# Shaping a minibinder for ribosomal protein bL9

The starting design is a 93-residue helical minibinder that rests its first, third and fourth helices against large ribosomal subunit protein bL9 from Bacillota.

Target sequence: MKVILLKDVKGTGKKGEVKEVAEGYARNFLIPRKMAVAATQGNMNALKDQKQREQRRKEEERKEAEALAEKLNKMKVSISMKLGKDGRTFGSITSKQISEILKKQHQMNVDKRKIQLDQPIRSLGVTKVPVKLHPEVTATLAVHVVEE

Starting design: SDHEMIQGGLGFVGNLTVEAAIRLPIEEIDRPIQLMISIVEAKLEEAKKQEPSELVDALIEMYEVMLEMLEWYQETFRDPEEKEKYLEQYRSQ

In silico complex, binder last:
Amino acid sequence: MKVILLKDVKGTGKKGEVKEVAEGYARNFLIPRKMAVAATQGNMNALKDQKQREQRRKEEERKEAEALAEKLNKMKVSISMKLGKDGRTFGSITSKQISEILKKQHQMNVDKRKIQLDQPIRSLGVTKVPVKLHPEVTATLAVHVVEE
Amino acid sequence: SDHEMIQGGLGFVGNLTVEAAIRLPIEEIDRPIQLMISIVEAKLEEAKKQEPSELVDALIEMYEVMLEMLEWYQETFRDPEEKEKYLEQYRSQ
Repeated sequence: MKVILLKDVKGTGKKGEVKEVAEGYARNFLIPRKMAVAATQGNMNALKDQKQREQRRKEEERKEAEALAEKLNKMKVSISMKLGKDGRTFGSITSKQISEILKKQHQMNVDKRKIQLDQPIRSLGVTKVPVKLHPEVTATLAVHVVEE
Repeated sequence: SDHEMIQGGLGFVGNLTVEAAIRLPIEEIDRPIQLMISIVEAKLEEAKKQEPSELVDALIEMYEVMLEMLEWYQETFRDPEEKEKYLEQYRSQ
């Protein structure tokens, strides 16, 4: 009988393959263990539809990330820093603070872990910070640090 | 073909083991499964001593899959709850 493998099966095949197997092997072992399903037209169609839905979902996630990246690329984030008597900055600006400002000032929820800041910002001026929104989508956020 | 031989062997183990699970009380299932494991282990060891060939490699693969099947059946059928879950899925086909 033909079966669709739901996972890799030693001696039989790989996940997603349609294989001809013995009925006793399929009915008594593969199917009850949910390692395979019968390759009926209904199951073949269901598999196709599931793969198409998953592909559409992944594309929508990428498009949402691209839209968010477009907004971030055009955005200006301003943060004030206090200078000490010697002209050195008092403190530093972290990914957490950038995330909080995006939420508070721009109503945007961006996870601080997606903000790719190699070291905290310790100088006045503009720092361009990469924001990885999706494996294929990275925005560049302009962080303007000004004197208080 | 080597594929048909492997499938025949795996089908035989599946059919025999399920027949035992249906016909025997739970306390009597383990010993036949253990006997089949011992037979297959002996055949596997004999095959490993032979000169490598396409046929010998296929036999080794078949015996290794048979042992995986039998060990899973043994563990499953020792637990009355798991045995009943298995039989429910088997009958729903």

The binder gathers around a target helix carrying Tyr25, Arg27, Asn28 and Phe29, and reaches a neighboring strand and the loop holding target Lys10. All structures and binding effects here are computed, not measured, and may be mistaken. Each new design is compared with the best so far, the working design.

## 1. Positions 7 and 93

Q: What happens with isoleucine in place of Gln7 and threonine in place of Gln93? Gln7 touches target Val21 and Ala22, Gln93 touches target Arg27 and Ile31, and both hydrogen-bond to the target's backbone.

A: The design comes out far behind in the prediction, with no reliable binding arrangement. Isoleucine lacks a polar side chain and threonine has less reach, so either could cost a hydrogen bond.

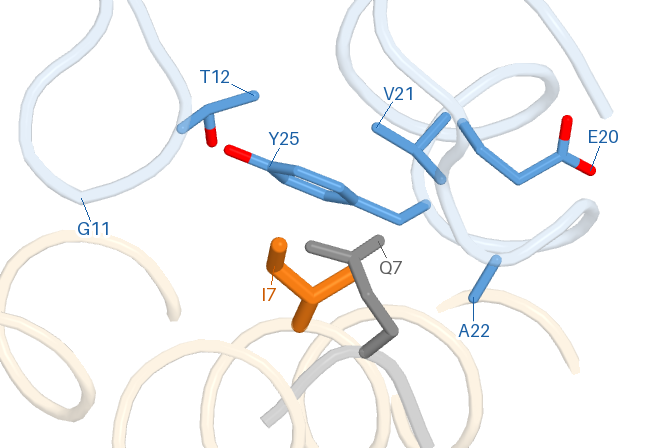
Isoleucine in place of Gln7 near target Val21 and Ala22, with the old side chain gray, the new one orange and target residues blue. Only one of the repeated predictions is pictured each time, with dashes for its possible hydrogen bonds; some don't hold up in repeat predictions, and the text doesn't count them.

## 2. Position 10

Q: How does phenylalanine fare in place of Leu10, which rests against target Tyr25?

A: It falls far behind in the prediction, and the binder cannot be placed with confidence. Aromatic rings often pair well, but this one may not fit its present surroundings.

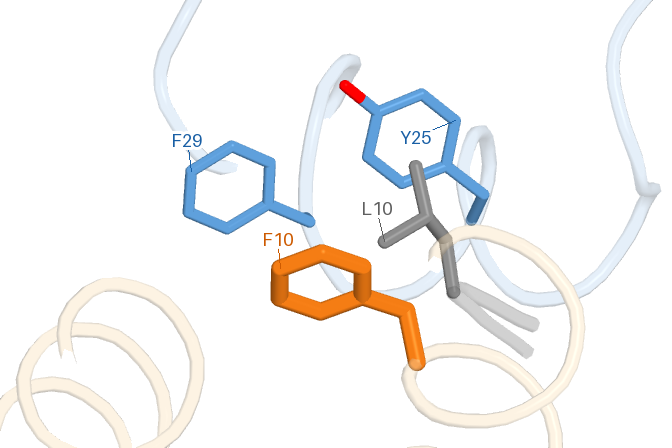
Phenylalanine in place of Leu10, near target Tyr25 and Phe29.

## 3. Position 6

Q: Ile6 has no consistent contact with the target. What does lysine do in its place?

A: This design comes out ahead in the prediction and becomes the working design. Lys6 only grazes target Gly11. A charged side chain may suit this watery edge, though the contacts offer little explanation.

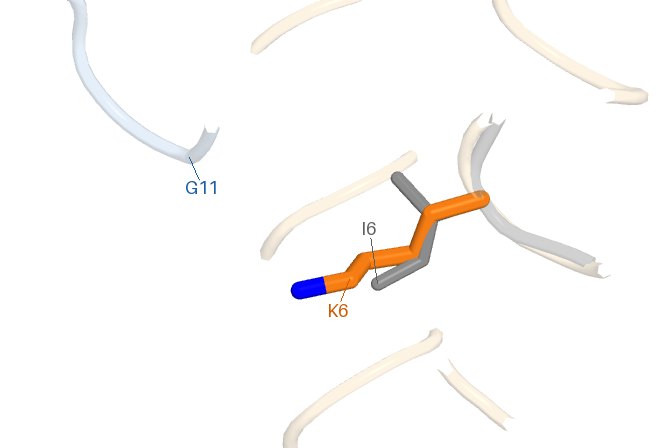
Lysine in place of Ile6, near target Gly11.

## 4. Positions 11 and 73

Q: What about methionine in place of binder Gly11 and valine in place of Tyr73? The glycine skims target Ala22, Gly24 and Tyr25, while Tyr73 lies against target Phe29 and hydrogen-bonds to Asn28's backbone.

A: The prediction puts the pair far behind and finds no dependable fit. Methionine may crowd a close approach, while valine gives up both ring and hydroxyl; their effects cannot be separated.

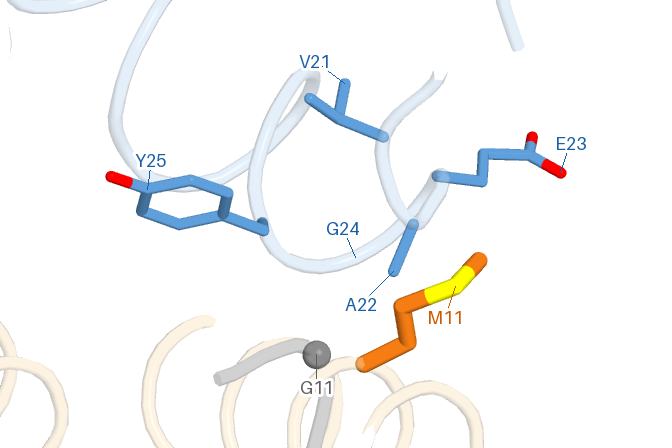
Methionine in place of binder Gly11, overlaid on the earlier pose near target Ala22, Gly24 and Tyr25.

## 5. Position 10

Q: With Lys6 present, how does phenylalanine do in place of Leu10, the neighbor of target Tyr25?

A: Again it lands far behind in the prediction, without a convincing placement. Lys6 evidently is not enough to accommodate the ring.

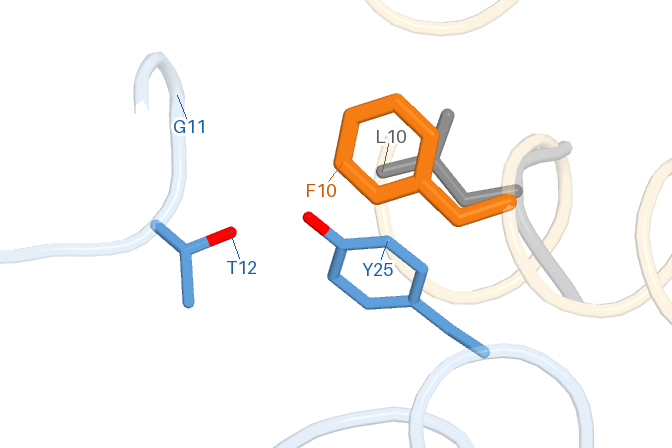
Phenylalanine in place of Leu10, overlaid on the earlier pose near target Gly11, Thr12 and Tyr25.

## 6. Position 17

Q: What follows from alanine in place of Thr17, which makes no lasting target contact?

A: The design comes out ahead in the prediction, and Ala17 is carried forward. It makes no lasting contact either, and binder Tyr90 loosens from target Arg27. The contacts do not explain the gain; alanine's stronger preference for helices might steady the first helix.

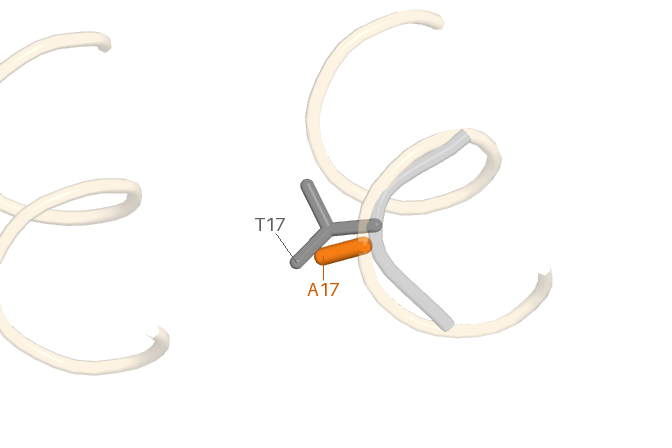
Alanine in place of Thr17, with no target residue close enough to show.

## 7. Positions 3 and 10

Q: How about tyrosine in place of His3, together with phenylalanine in place of Leu10? His3 hydrogen-bonds to the backbone of target Glu20, and Leu10 meets target Tyr25.

A: The pair moves ahead in the prediction, and both replacements join the working design. Tyr3 keeps the hydrogen bond and adds packing against target Thr12 and Lys19, while Phe10 sits on Tyr25. Binder Gln7 gains a hydrogen bond to target Thr12 and contact with Tyr25 but stops packing against Ala22, and binder Glu61 leaves target Gly11.

Tyr3, the earlier Ala17, or both may let the helix settle so that phenylalanine now fits. Neither new replacement can take the credit alone.

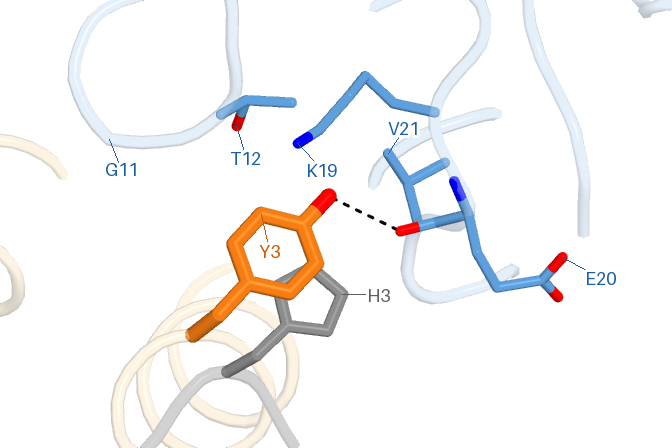
Tyrosine in place of His3, near target Thr12, Lys19 and Glu20.

## 8. Positions 3 and 14

Q: What comes of arginine in place of Tyr3 and glutamine in place of Gly14? Tyr3 contacts target Thr12, Lys19 and Glu20, and Gly14's backbone hydrogen-bonds to target Asn28.

A: Far behind is where the prediction leaves this design, with its position uncertain. Arginine could be repelled by target Lys19, or glutamine could be too bulky for glycine's spot.

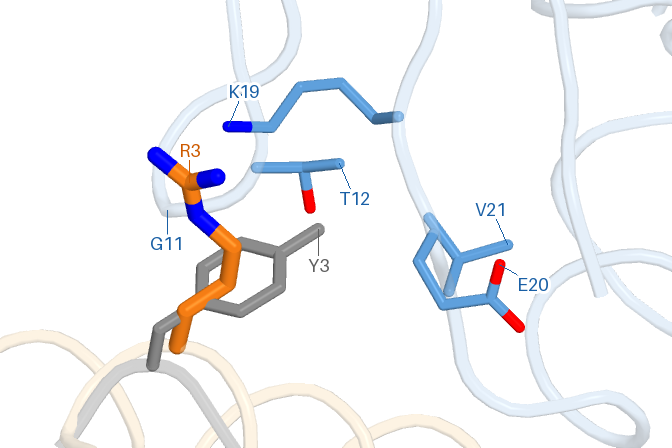
Arginine in place of Tyr3, overlaid on the earlier pose near target Thr12, Lys19 and Glu20.

## 9. Position 14

Q: What does alanine do in place of Gly14, whose backbone bonds to target Asn28?

A: It comes out about level in the prediction, so glycine stays. Ala14 brushes target Gly24, Tyr25, Asn28 and Phe29 without the hydrogen bond, and binder Phe10 picks up target Gly11. A methyl group seems to fit, with no net benefit.

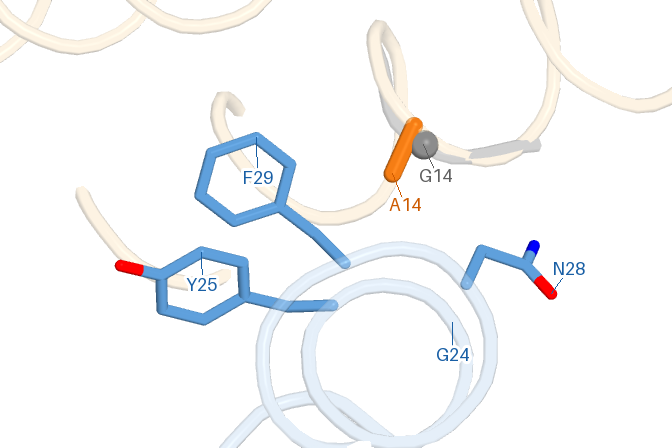
Alanine in place of Gly14, near target Gly24, Tyr25, Asn28 and Phe29.

## 10. Positions 6 and 65

Q: Lys6 grazes target Gly11, and Val65 presses against target Lys10. What if leucine stands in place of Lys6 and tyrosine in place of Val65?

A: The design drops far behind in the prediction, and no trustworthy complex emerges. Tyrosine may overcrowd the target loop, and leucine returns position 6 to a greasy side chain; either could contribute.

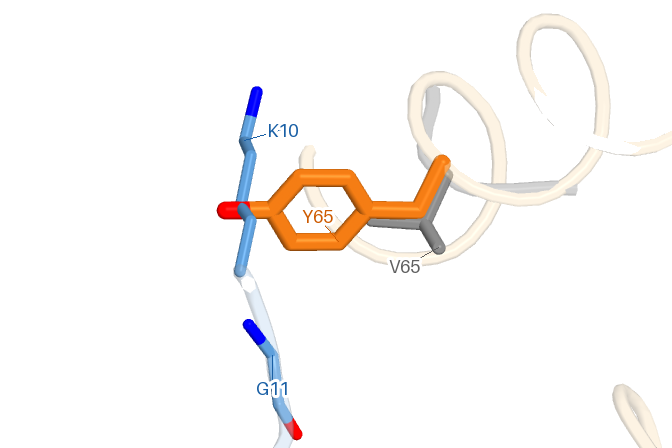
Tyrosine in place of Val65, overlaid on the earlier pose near target Lys10 and Gly11.

## 11. Position 90

Q: How does histidine fare in place of Tyr90, now in faint contact with target Arg27 and Asn28?

A: It comes out far behind in the prediction. Yet His90 packs against both residues and hydrogen-bonds to Asn28. Binder Gln7 loses its bond to target Thr12, so the closer local fit may come at a cost across the interface.

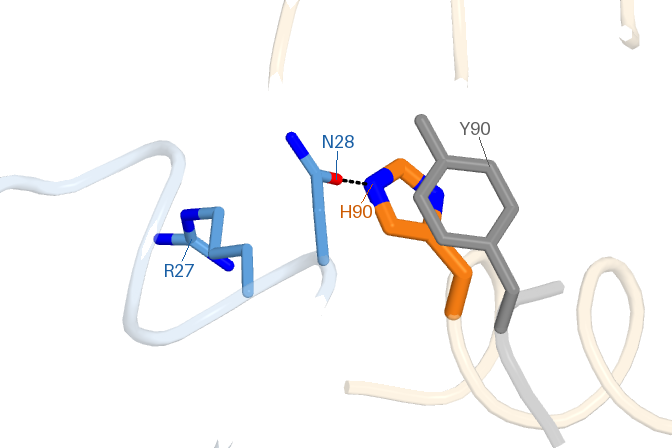
Histidine in place of Tyr90, near target Arg27 and Asn28.

## 12. Positions 14 and 82

Q: What about alanine in place of Gly14 plus leucine in place of Glu82? Gly14 bonds to target Asn28, while Glu82 has no regular target partner.

A: The prediction is roughly even, and neither replacement is kept. Ala14 again lightly touches the target helix, and Leu82 stays clear, suggesting that it adds little.

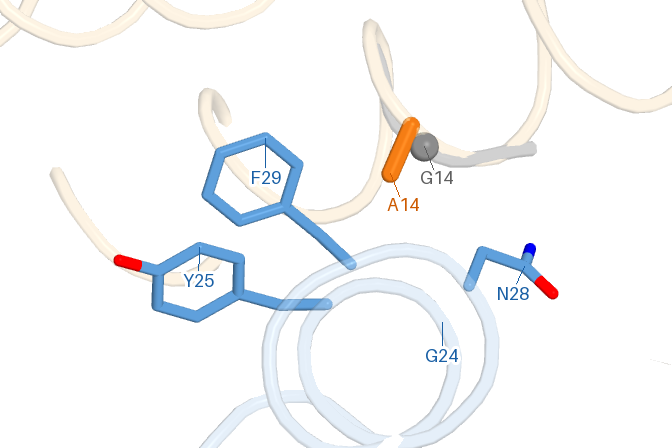
Alanine in place of Gly14, beside target Gly24, Tyr25, Asn28 and Phe29.

## 13. Position 38

Q: Ser38, on the second helix, makes no steady contact with bL9. What does aspartate do in its place?

A: The design about ties in the prediction, and serine remains. Asp38 also finds no partner, so its charge is probably too remote to matter.

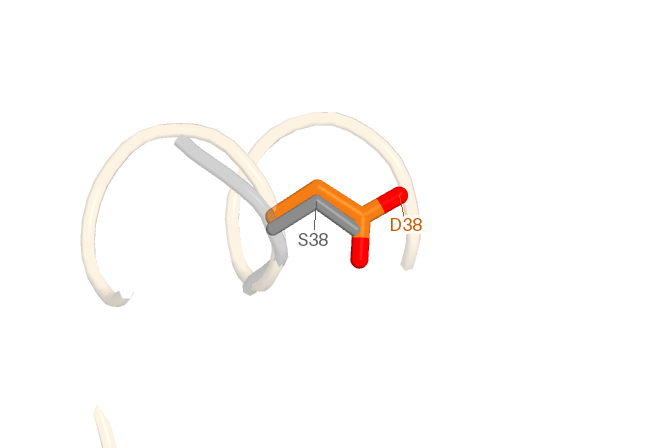
Aspartate in place of Ser38, with no target residue near enough to show.

## 14. Position 73

Q: What happens with histidine in place of Tyr73, which meets target Phe29 and bonds to the backbone of target Asn28?

A: The prediction places it far behind, although His73 keeps both interactions. The contacts leave this unexplained, but a smaller, more polar ring may fill the space less well.

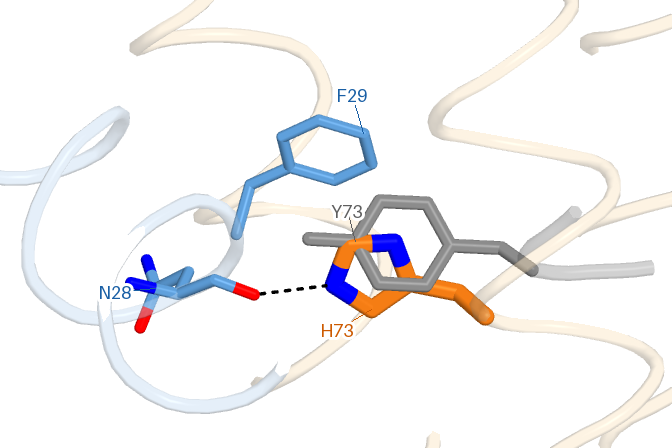
Histidine in place of Tyr73, near target Asn28 and Phe29.

## 15. Positions 7 and 10

Q: How do valine in place of Gln7 and lysine in place of Phe10 fare? Both old residues touch target Tyr25; Gln7 also touches target Val21 and hydrogen-bonds to Thr12 and Ala22.

A: Together they come out far behind in the prediction, with no credible docking. Valine cannot make glutamine's side-chain bonds, and lysine brings charge to an aromatic contact. Either might be responsible.

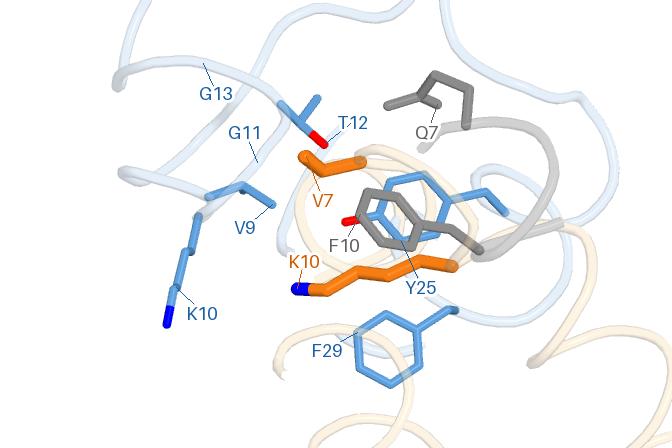
Valine in place of Gln7 and lysine in place of Phe10, overlaid on the earlier pose near target Thr12 and Tyr25.

## 16. Position 93

Q: What about asparagine in place of Gln93, which lies against target Arg27 and Ile31 and bonds to Arg27's backbone?

A: This design finishes far behind in the prediction. Asn93 hardly reaches Arg27, and the hydrogen bonds from binder Gln7 to target Thr12 and binder Gly14 to target Asn28 disappear. The same amide, one carbon shorter, apparently cannot anchor this end.

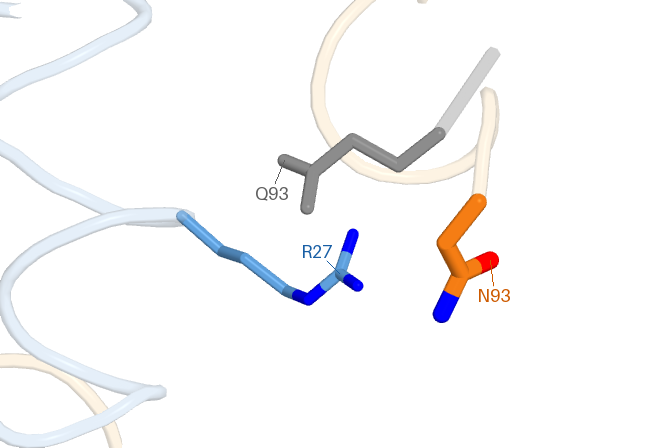
Asparagine in place of Gln93 near target Arg27, with the old binder overlaid on the new pose.

## 17. Position 65

Q: Val65 sits against target Lys10. How does glutamate do in its place?

A: It comes out far behind in the prediction, with no settled binding position. Although glutamate complements lysine's charge, binder Glu61 and Glu64 are already nearby. This spot may instead need a compact nonpolar group against lysine's hydrocarbon stem.

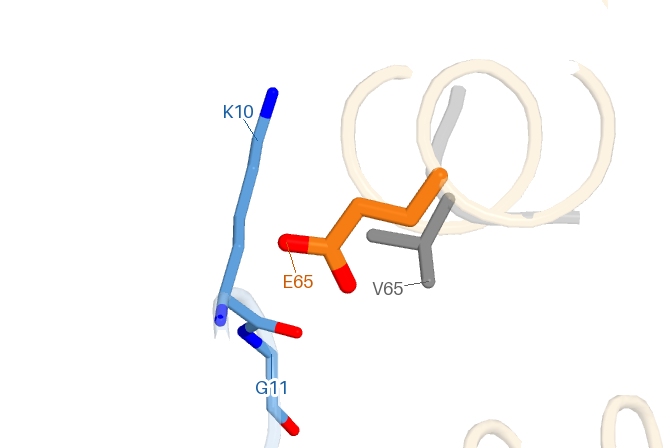
Glutamate in place of Val65, overlaid on the earlier pose near target Lys10 and Gly11.

## What bL9 asks of a binder

The best overall is design 7, which carries Tyr3, Lys6, Phe10 and Ala17. It comes out far ahead of the start in the prediction, with a confidently modelled interface.

Final design: SDYEMKQGGFGFVGNLAVEAAIRLPIEEIDRPIQLMISIVEAKLEEAKKQEPSELVDALIEMYEVMLEMLEWYQETFRDPEEKEKYLEQYRSQ

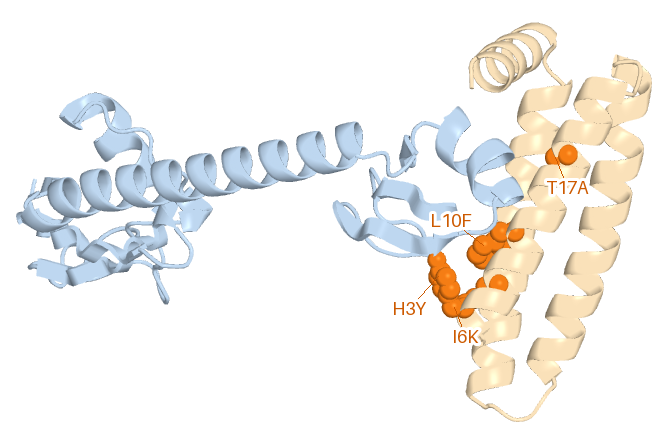
The final complex, with the target pale blue, the binder pale orange and side chains that differ from the start as orange spheres.

The predictions favor nonpolar and aromatic cover for target Tyr25 and Phe29, supplied by binder Phe10, Met69, Trp72 and Tyr73. Phe10 depends on context, succeeding only alongside Tyr3 and Ala17. Hydrogen bonds to the target's backbone come from binder Tyr3, Gln7, Tyr73, Tyr86 and Gln93, all side chains with reach. Binder Gly14, Asn15 and Val18 also engage target Asn28, while compact Val65 and the salt bridge from Glu64 hold target Lys10. Off the main interface, lysine at 6 and alanine at 17 are preferred.

The predictions argue against shortening binder Gln93, histidine at 73 or 90, and glutamate at 65. Paired replacements also suggest, less certainly, keeping glutamine at 7 and avoiding bulk at 11, 14 and 65.